Swapping residues on an antibody against a DUF433 protein

The target is a bacterial DUF433 domain-containing protein: MERTKVKQRHPLIVKRRDICGGRPTIAGTRIKVSQIVLEYEHLGWTPDEIVRAHPHLTLSQIHAALAYYYDHPEEINEEMRESEELVESLKGEYAKRPTAEAV

The starting antibody Fv, with heavy (HC) and light (LC) chains each numbered sequentially, is: VH: QVQLVQSGAEVKKPGASVKVSCRASGYTSTTGVASWVRQAPGQGLEWMGWIFLFFPLSDYSQKLQGRVTMTTDTSTNTVYMELRTLQSDDTAVYYCARIVGGTDELGGDIIMPVWGQGTTVTVSS VL: DVVMTQSPLSLPVTLGQPASISCRSSQSLLDKFGNNLLNWFQQGPGQSPRRLIYKASNRDSGVPDRFSGSGSGTDFTLKISRVEAEDVGVYYCMQDIYGPYTFGGGTKVEIK

Predicted complex (target, then binder):
């Protein structure tokens, strides 16, 4: 008789109480899954562009965050709805002001 | 097929308000941004503002600040634009536009803007 | 605000001949990823605008390959390699890197 161990479905995604209030993050970082979803789904950045914005991350980690989101959309969407930080991030990226603009 | 269907033409007097609706059909995502653009008779395109579909975030052109409000109803996939204190120079065709994003099979971005049919607003005494 | 200047304002062309439209911005449209956030729109008579080109050079789905965009920074060009009757209308460039987003004044393409 053999016991079968079930692997974690998302081994690169962790919830730690001392990191981002226990919200899902990429293991070994402080980068939330919700941040990656914001960049990919709402800002329309490609995975390569996301890696350029987070040079300590790999494409594997980016896709792992997205895979977690597609398995847990309600959890991540609820987190995003409540996040003032993500709203400020969107505002900063989407409605930039010209640097040379004369008032 | 994604379509944006706007509410019908309106005739208004100066000082009134107008609220134009823009409903998306054939589209299931609430991501991204909706924009409003207007075009006065014989004139070019004027950007009015944008609103995020998922987040409570919007921004308006400085010219219209204080007179315009954009809202969403995610349960009906509808965006609204209200312009208050109408003047004769607000006579225009008002368009909603929505960016439909995604990734193609080769990993490239597909950003497909969809425009509504336009709503004619006439402001006359 | 970023000023978008198009030329020419009017462009009469012969069917089957090329057309070229210029757009210049008052500031660089290059973003931090190296994309030029410049769009080209076409508006036929009595119709809603339709995007042809995004990120300076990428055709939207369903846009014929006779349309091409080029340029970088502040100077951009839309080319139509062989003008067809359906290409009649007004063409607008638009920047979407800085708010408020702004359009060029338009270029009216007509068949001679």
């Amino acid at each position: 008789m053999e016991r079968t161990k079930v692997k974690q479905r998302h081994p690169l995604i962790v919830k730690r109480r001392d990191i981002c209030g226990g919200r899902p993050t990429i293991a070994g970082t402080r980068i939330k899954v919700s941040q990656i979803v914001l960049e990919y789904e709402h800002l329309g950045w490609t995975p390569d562009e996301i890696v350029r914005a987070h040079p300590h991350l790999t494409l594997s980690q980016i896709h792992a965050a997205l895979a977690y989101y597609y398995d847990h959309p309600e959890e991540i969407n609820e987190e995003m709805r409540e996040s003032e930080e993500l709203v400020e991030s969107l505002k900063g990226e989407y409605a930039k002001r010209p640097t040379a603009e004369a008032v | 097929q994604v379509q944006l269907v706007q509410s019908g033409a309106e005739v208004k007097k100066p000082g009134a308000s107008v609220k134009v609706s823009c409903r998306a059909s054939g589209y299931t995502s609430t991501t991204g941004v909706a924009s409003w653009v207007r075009q006065a008779p014989g004139q070019g395109l004027e950007w009015m503002g944008w609103i995020f579909l998922f987040f409570p975030l919007s921004d308006y052109s400085q010219k219209l600040q204080g007179r315009v409000t954009m809202t969403t109803d995610t349960s009906t996939n509808t965006v609204y634009m209200e312009l208050r204190t109408l003047q004769s120079d607000d006579t225009a065709v008002y368009y909603c536009a929505r960016i439909v994003g995604g990734t193609d099979e080769l990993g490239g971005d597909i950003i497909m803007p969809v425009w509504g049919q336009g709503t004619t607003v006439t402001v006359s005494s | 605000d970023v000023v978008m200047t198009q030329s020419p304002l009017s462009l009469p062309v012969t069917l089957g001949q090329p057309a070229s439209i210029s757009c210049r911005s008052s500031q660089s449209l290059l973003d931090k990823f190296g994309n030029n956030l410049l769009n080209w729109f076409q508006q036929g008579p009595g119709q809603s605008p339709r995007r042809l080109i995004y990120k300076a050079s990428n055709r939207d789905s369903g846009v014929p390959d006779r349309f091409s965009g080029s340029g970088s920074g502040t100077d951009f060009t839309l080319k139509i390699s062989r003008v067809e009757a359906e290409d009649v209308g007004v063409y607008y460039c638009m920047q979407d890197i800085y708010g408020p987003y702004t359009f060029g004044g338009g270029t009216k393409v007509e068949i001679k």

All structures and binding outcomes here come from computation, and none has been measured.

Problem: What does HC T31H + F52V + F55L do to the starting design?

Solution: The variant scores far below it, with no reliable pose. Originally, HC Thr31 touches target Glu41 and His42, while HC Phe52 and Phe55 in CDR-H2 cover a largely hydrophobic patch around target Leu90. Shrinking both rings may leave that patch poorly filled, though no swap is tested alone.

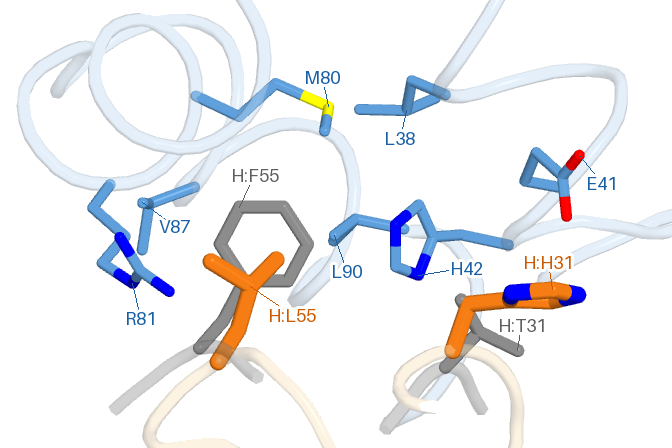
HC F55L + T31H near target Glu41, His42 and Leu90, with old side chains gray, new ones orange and target residues blue. Dashes in these pictures mark polar contacts in a single prediction; the text follows the consensus of the predictions, so the two can differ.

Problem: How does LC G99Q + Y101F, in CDR-L3, fare?

Solution: It scores below the start, and the pose moves. LC Gly99 loses its backbone hydrogen bonds to target Lys96 and Arg97, and LC Phe101 lacks the hydroxyl to bond with the target's Tyr94 backbone. Both new residues only graze the target, so lost hydrogen bonding is a plausible cause.

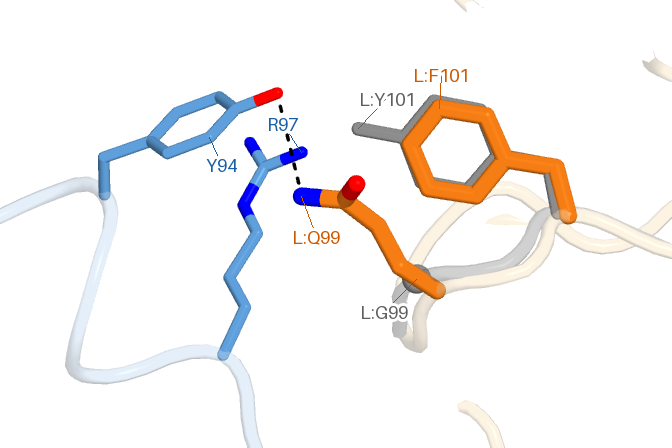
LC G99Q + Y101F beside target Tyr94 and Arg97.

Problem: What happens with HC F54L and LC K32A + F33Y?

Solution: The result falls far below the start and cannot be placed with confidence. HC Phe54 normally lies against target His42, Asn77, Met80 and Arg81. In CDR-L1, LC Lys32 and Phe33 flank target Trp45, and the lysine pairs with target Glu93. Alanine cannot keep that salt bridge, but any of the swaps could be responsible.

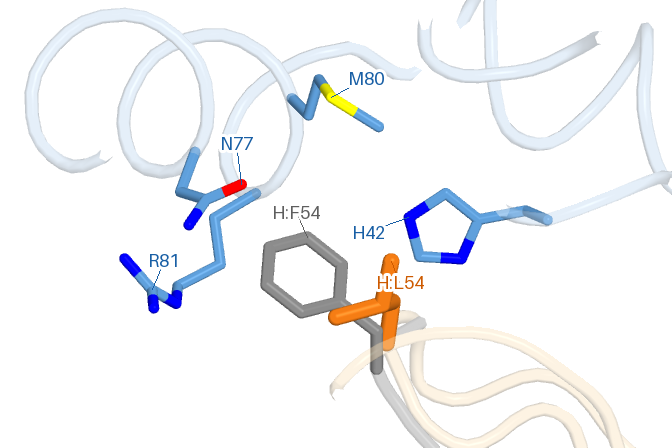
HC F54L among target His42, Asn77, Met80 and Arg81.

Problem: Where does HC F55Y + D59S with LC Y98F land?

Solution: It scores far below the start, its binding mode unresolved. Tyrosine brings a hydroxyl to a mostly nonpolar site, and serine removes the charge pairing HC Asp59 with target Arg97. Either could cost more than trimming the hydroxyl from LC Tyr98, which runs alongside target Lys96 to Pro98.

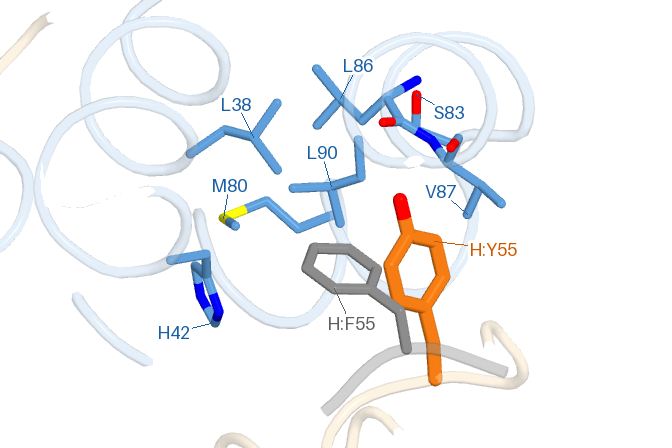
HC F55Y with target Leu38, His42, Met80 and Leu90.

Problem: What about LC F33L + Y98W?

Solution: This one scores level with the start, which remains the running best. LC Leu33 keeps target Trp45 and Glu49, reaches Ala53 and makes a backbone hydrogen bond with Arg52. LC Trp98 covers the same residues as tyrosine, while HC Phe55 loses target Val87. An aromatic ring seems optional at LC 33.

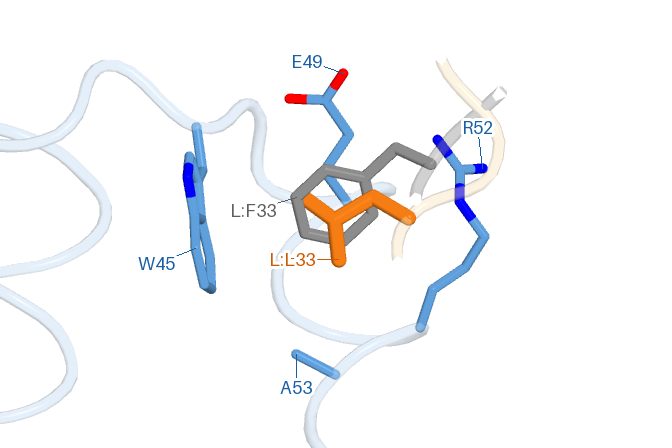
LC F33L beside target Trp45, Glu49, Arg52 and Ala53.

Problem: How does HC F55I with LC F33H + P100L compare?

Solution: It scores far below the start, and no convincing complex emerges. Isoleucine offers less surface than HC Phe55, and histidine is more polar than LC Phe33. LC Pro100 only brushes target Arg97, but its ring may help shape CDR-L3.

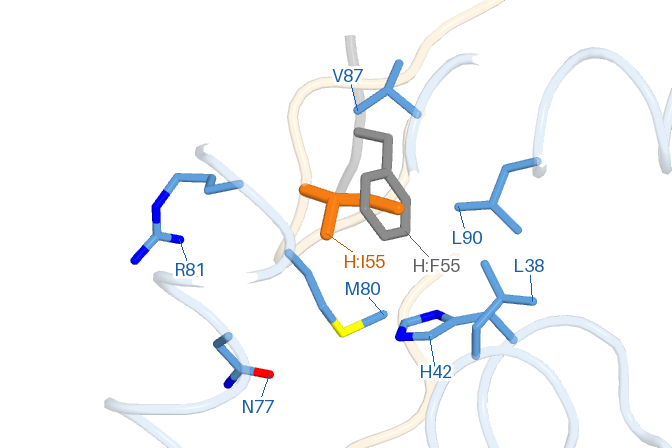
HC F55I near target Leu38, His42, Met80 and Leu90.

Problem: What comes of HC T31S and LC F33K + G99R?

Solution: The variant ends up far below the start, without a trustworthy pose. Serine drops a methyl beside target Glu41 and His42. The LC swaps add positive charges near target Arg52, Lys96 and Arg97, so repulsion is one possible explanation.

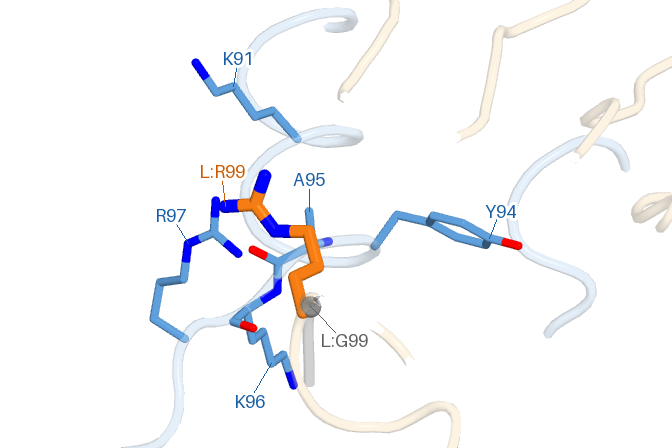
LC G99R near target Tyr94, Lys96 and Arg97.

Problem: What is the effect of HC G101R and LC G99T?

Solution: The pair scores above the start and becomes the running best. In CDR-H3, where glycine had no lasting contact, HC Arg101 lies against target Tyr40 and hydrogen-bonds to its backbone. LC Thr99 keeps glycine's backbone bonds and adds one to the target's Lys96 backbone, and LC Phe33 gains target Arg52. Both swaps add contacts, so either may contribute.

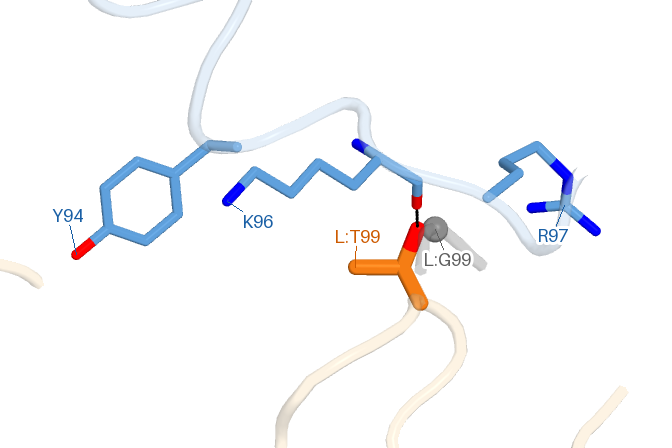
LC G99T alongside target Tyr94, Lys96 and Arg97.

Problem: How does the running best respond to HC G32A + F55I?

Solution: The variant scores below it. HC Ala32 gives up glycine's faint contact with target Glu41 and His42. HC Ile55 picks up target Val87 but loses Leu38 and Met80, and neighbouring HC Phe54 lets go of target His42, Asn77 and Met80. The ring at HC 55 may help seat the whole loop tip.

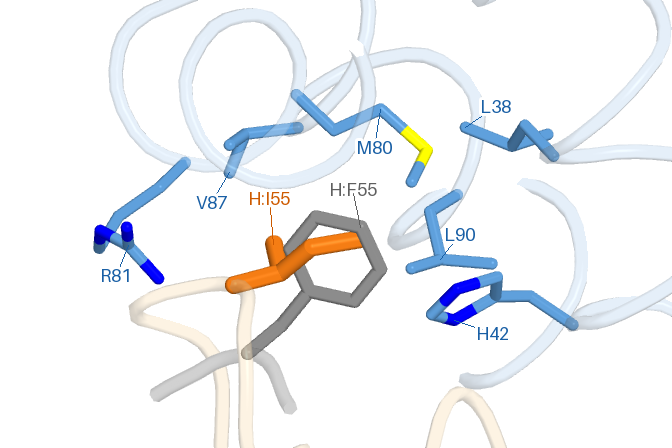
HC F55I with target Leu38, Met80, Val87 and Leu90.

Problem: What does HC V33Q + I111L bring?

Solution: It scores above the running best, and both swaps carry forward. HC Leu111 in CDR-H3 settles against target Gly44, which isoleucine only skimmed, perhaps because leucine branches farther from the backbone. HC Gln33 in CDR-H1 touches target Tyr94 less than valine did, so the contacts explain the gain only partly.

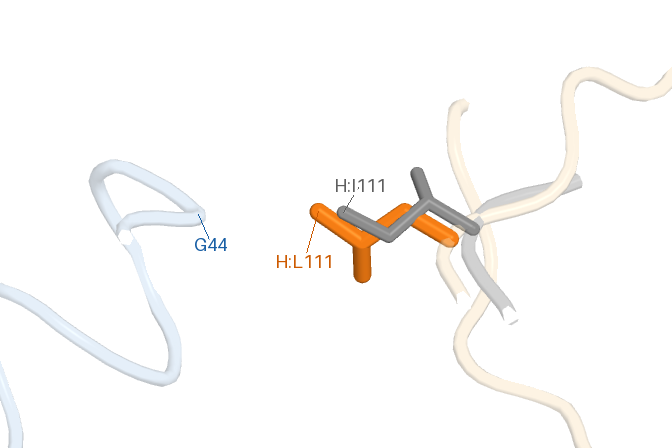
HC I111L next to target Gly44.

Problem: How does HC L57V + S58T with LC Y98Q do?

Solution: Scoring above the running best, it takes over. The pose shifts, and HC Val57 adds target Val87 to leucine's contacts with Leu90 and Lys91. HC 58 stays off the interface, and LC Gln98 merely grazes target Lys96. HC Gln33 now hydrogen-bonds to target Thr99 and HC Phe52 reaches target Leu43, while LC Lys32 loses target Trp45 and Glu93. The benefit may lie in this overall reseating.

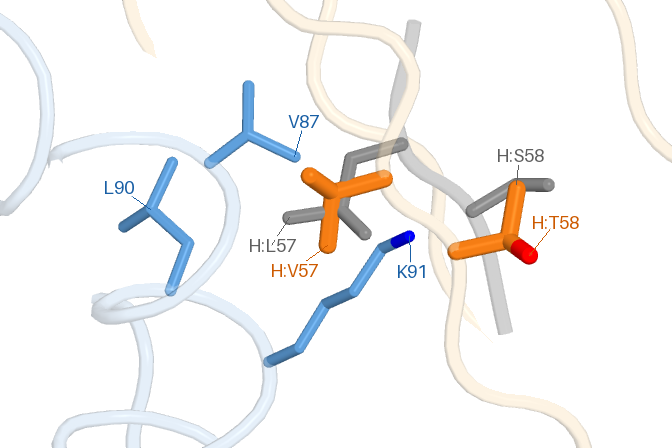
HC L57V + S58T near target Val87, Leu90 and Lys91.

Problem: What follows from HC V57L and LC F33Y?

Solution: The variant scores far below the running best. HC Leu57 touches the same residues as valine, but LC Tyr33 abandons target Trp45, Glu49 and Arg52 for Ala53 and Arg97. HC Gln33 also loses its bond to target Thr99. The added hydroxyl is the likelier culprit, though it is not isolated.

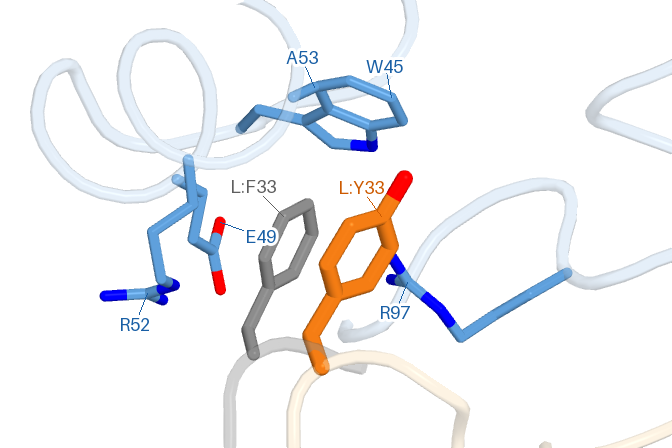
LC F33Y with target Trp45, Glu49, Arg52, Ala53 and Arg97.

Problem: Where does HC F52S with LC D31G + Y101K come out?

Solution: It lands far below the running best. HC Ser52 loses target Leu43 and hardly reaches Leu90. LC Gly31 forfeits aspartate's salt bridge with target Arg97, and LC Lys101 trades tyrosine's contact with target Ala102 for a glancing one with Pro98. Hydrogen bonds from HC Thr31 and Gln33 also disappear, so the damage may be cumulative.

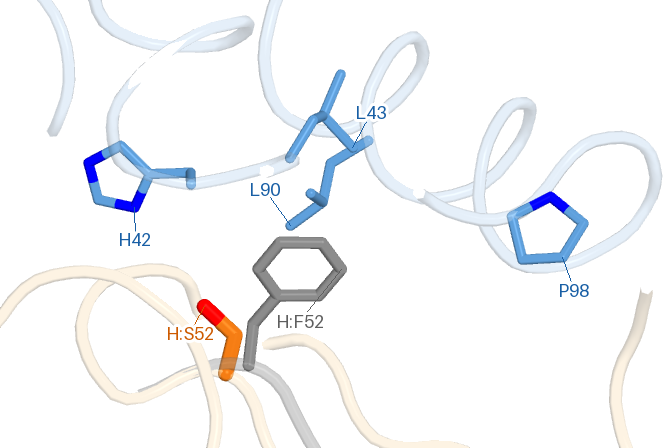
HC F52S near target Leu43 and Leu90.

Problem: What does HC T31H + F55E with LC D96L produce?

Solution: It scores far below the running best, and its placement is uncertain. In the running best, HC Thr31 hydrogen-bonds to the target's Glu41 backbone, and LC Asp96 to that of target Ala102. Both are replaced, and HC Glu55 puts a charge where phenylalanine meets target Leu38, Met80, Leu86 and Leu90, which is probably costly.

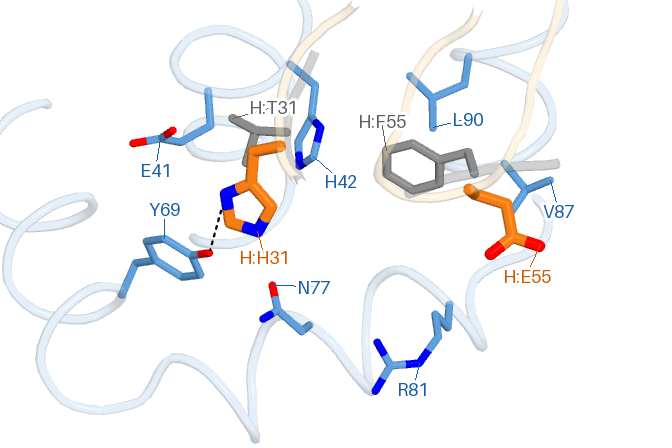
HC F55E + T31H near target Glu41, His42 and Leu90.

Problem: How does HC T30N + P56R with LC Y101F perform?

Solution: This variant scores above the running best and replaces it. The pose shifts, and LC Phe101 rests against target Tyr94 instead of Ala102. LC Thr99 bonds to the same tyrosine's backbone, and LC Lys32 regains target Trp45 and Glu93, although HC Gln33 loses target Thr99. HC Asn30 skims target His42 as threonine did, while HC Arg56 gives up proline's contact with target Val87. Y101F also appears in an earlier variant that scores lower, so any benefit seems to depend on context.

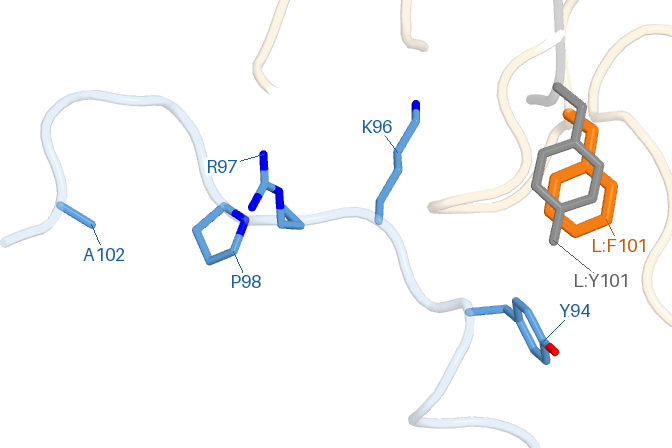
LC Y101F with target Tyr94 and Ala102.

That variant is the overall best, scoring far above the start with a confidently predicted interface. It carries HC T30N + V33Q + P56R + L57V + S58T + G101R + I111L and LC Y98Q + G99T + Y101F.

Its sequence is: VH: QVQLVQSGAEVKKPGASVKVSCRASGYTSNTGQASWVRQAPGQGLEWMGWIFLFFRVTDYSQKLQGRVTMTTDTSTNTVYMELRTLQSDDTAVYYCARIVRGTDELGGDILMPVWGQGTTVTVSS VL: DVVMTQSPLSLPVTLGQPASISCRSSQSLLDKFGNNLLNWFQQGPGQSPRRLIYKASNRDSGVPDRFSGSGSGTDFTLKISRVEAEDVGVYYCMQDIQTPFTFGGGTKVEIK

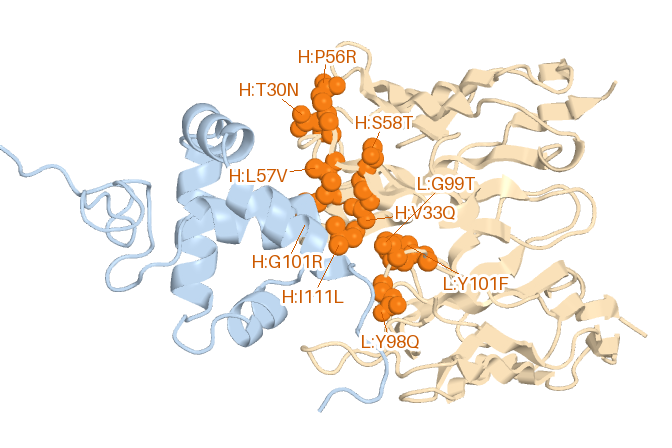
The whole final complex, with the target pale blue, the binder pale orange and side chains that differ from the start as orange spheres.

The predictions favor a hydrophobic CDR-H2, with phenylalanines at HC 52, 54 and 55 and valine at HC 57 covering target His42, Met80, Val87 and Leu90. HC Trp50 and LC Phe101 join HC Phe52 around target Tyr94, and HC Leu111 sits against target Gly44. LC 33 suits a nonpolar phenylalanine or leucine beside target Trp45.

Around this core, the models favor matched charges and hydrogen bonds. HC Arg101 engages target Tyr40 and Glu41, LC Lys32 pairs with target Glu93, and LC Asn35 and Lys55 meet target Glu49. Small threonines at HC 31 and LC 99 bond to the target's backbone.

The predictions argue against replacing the CDR-H2 phenylalanines, putting polar groups at LC 33 or placing long side chains at LC 99. Because every variant combines swaps, these preferences remain inferences.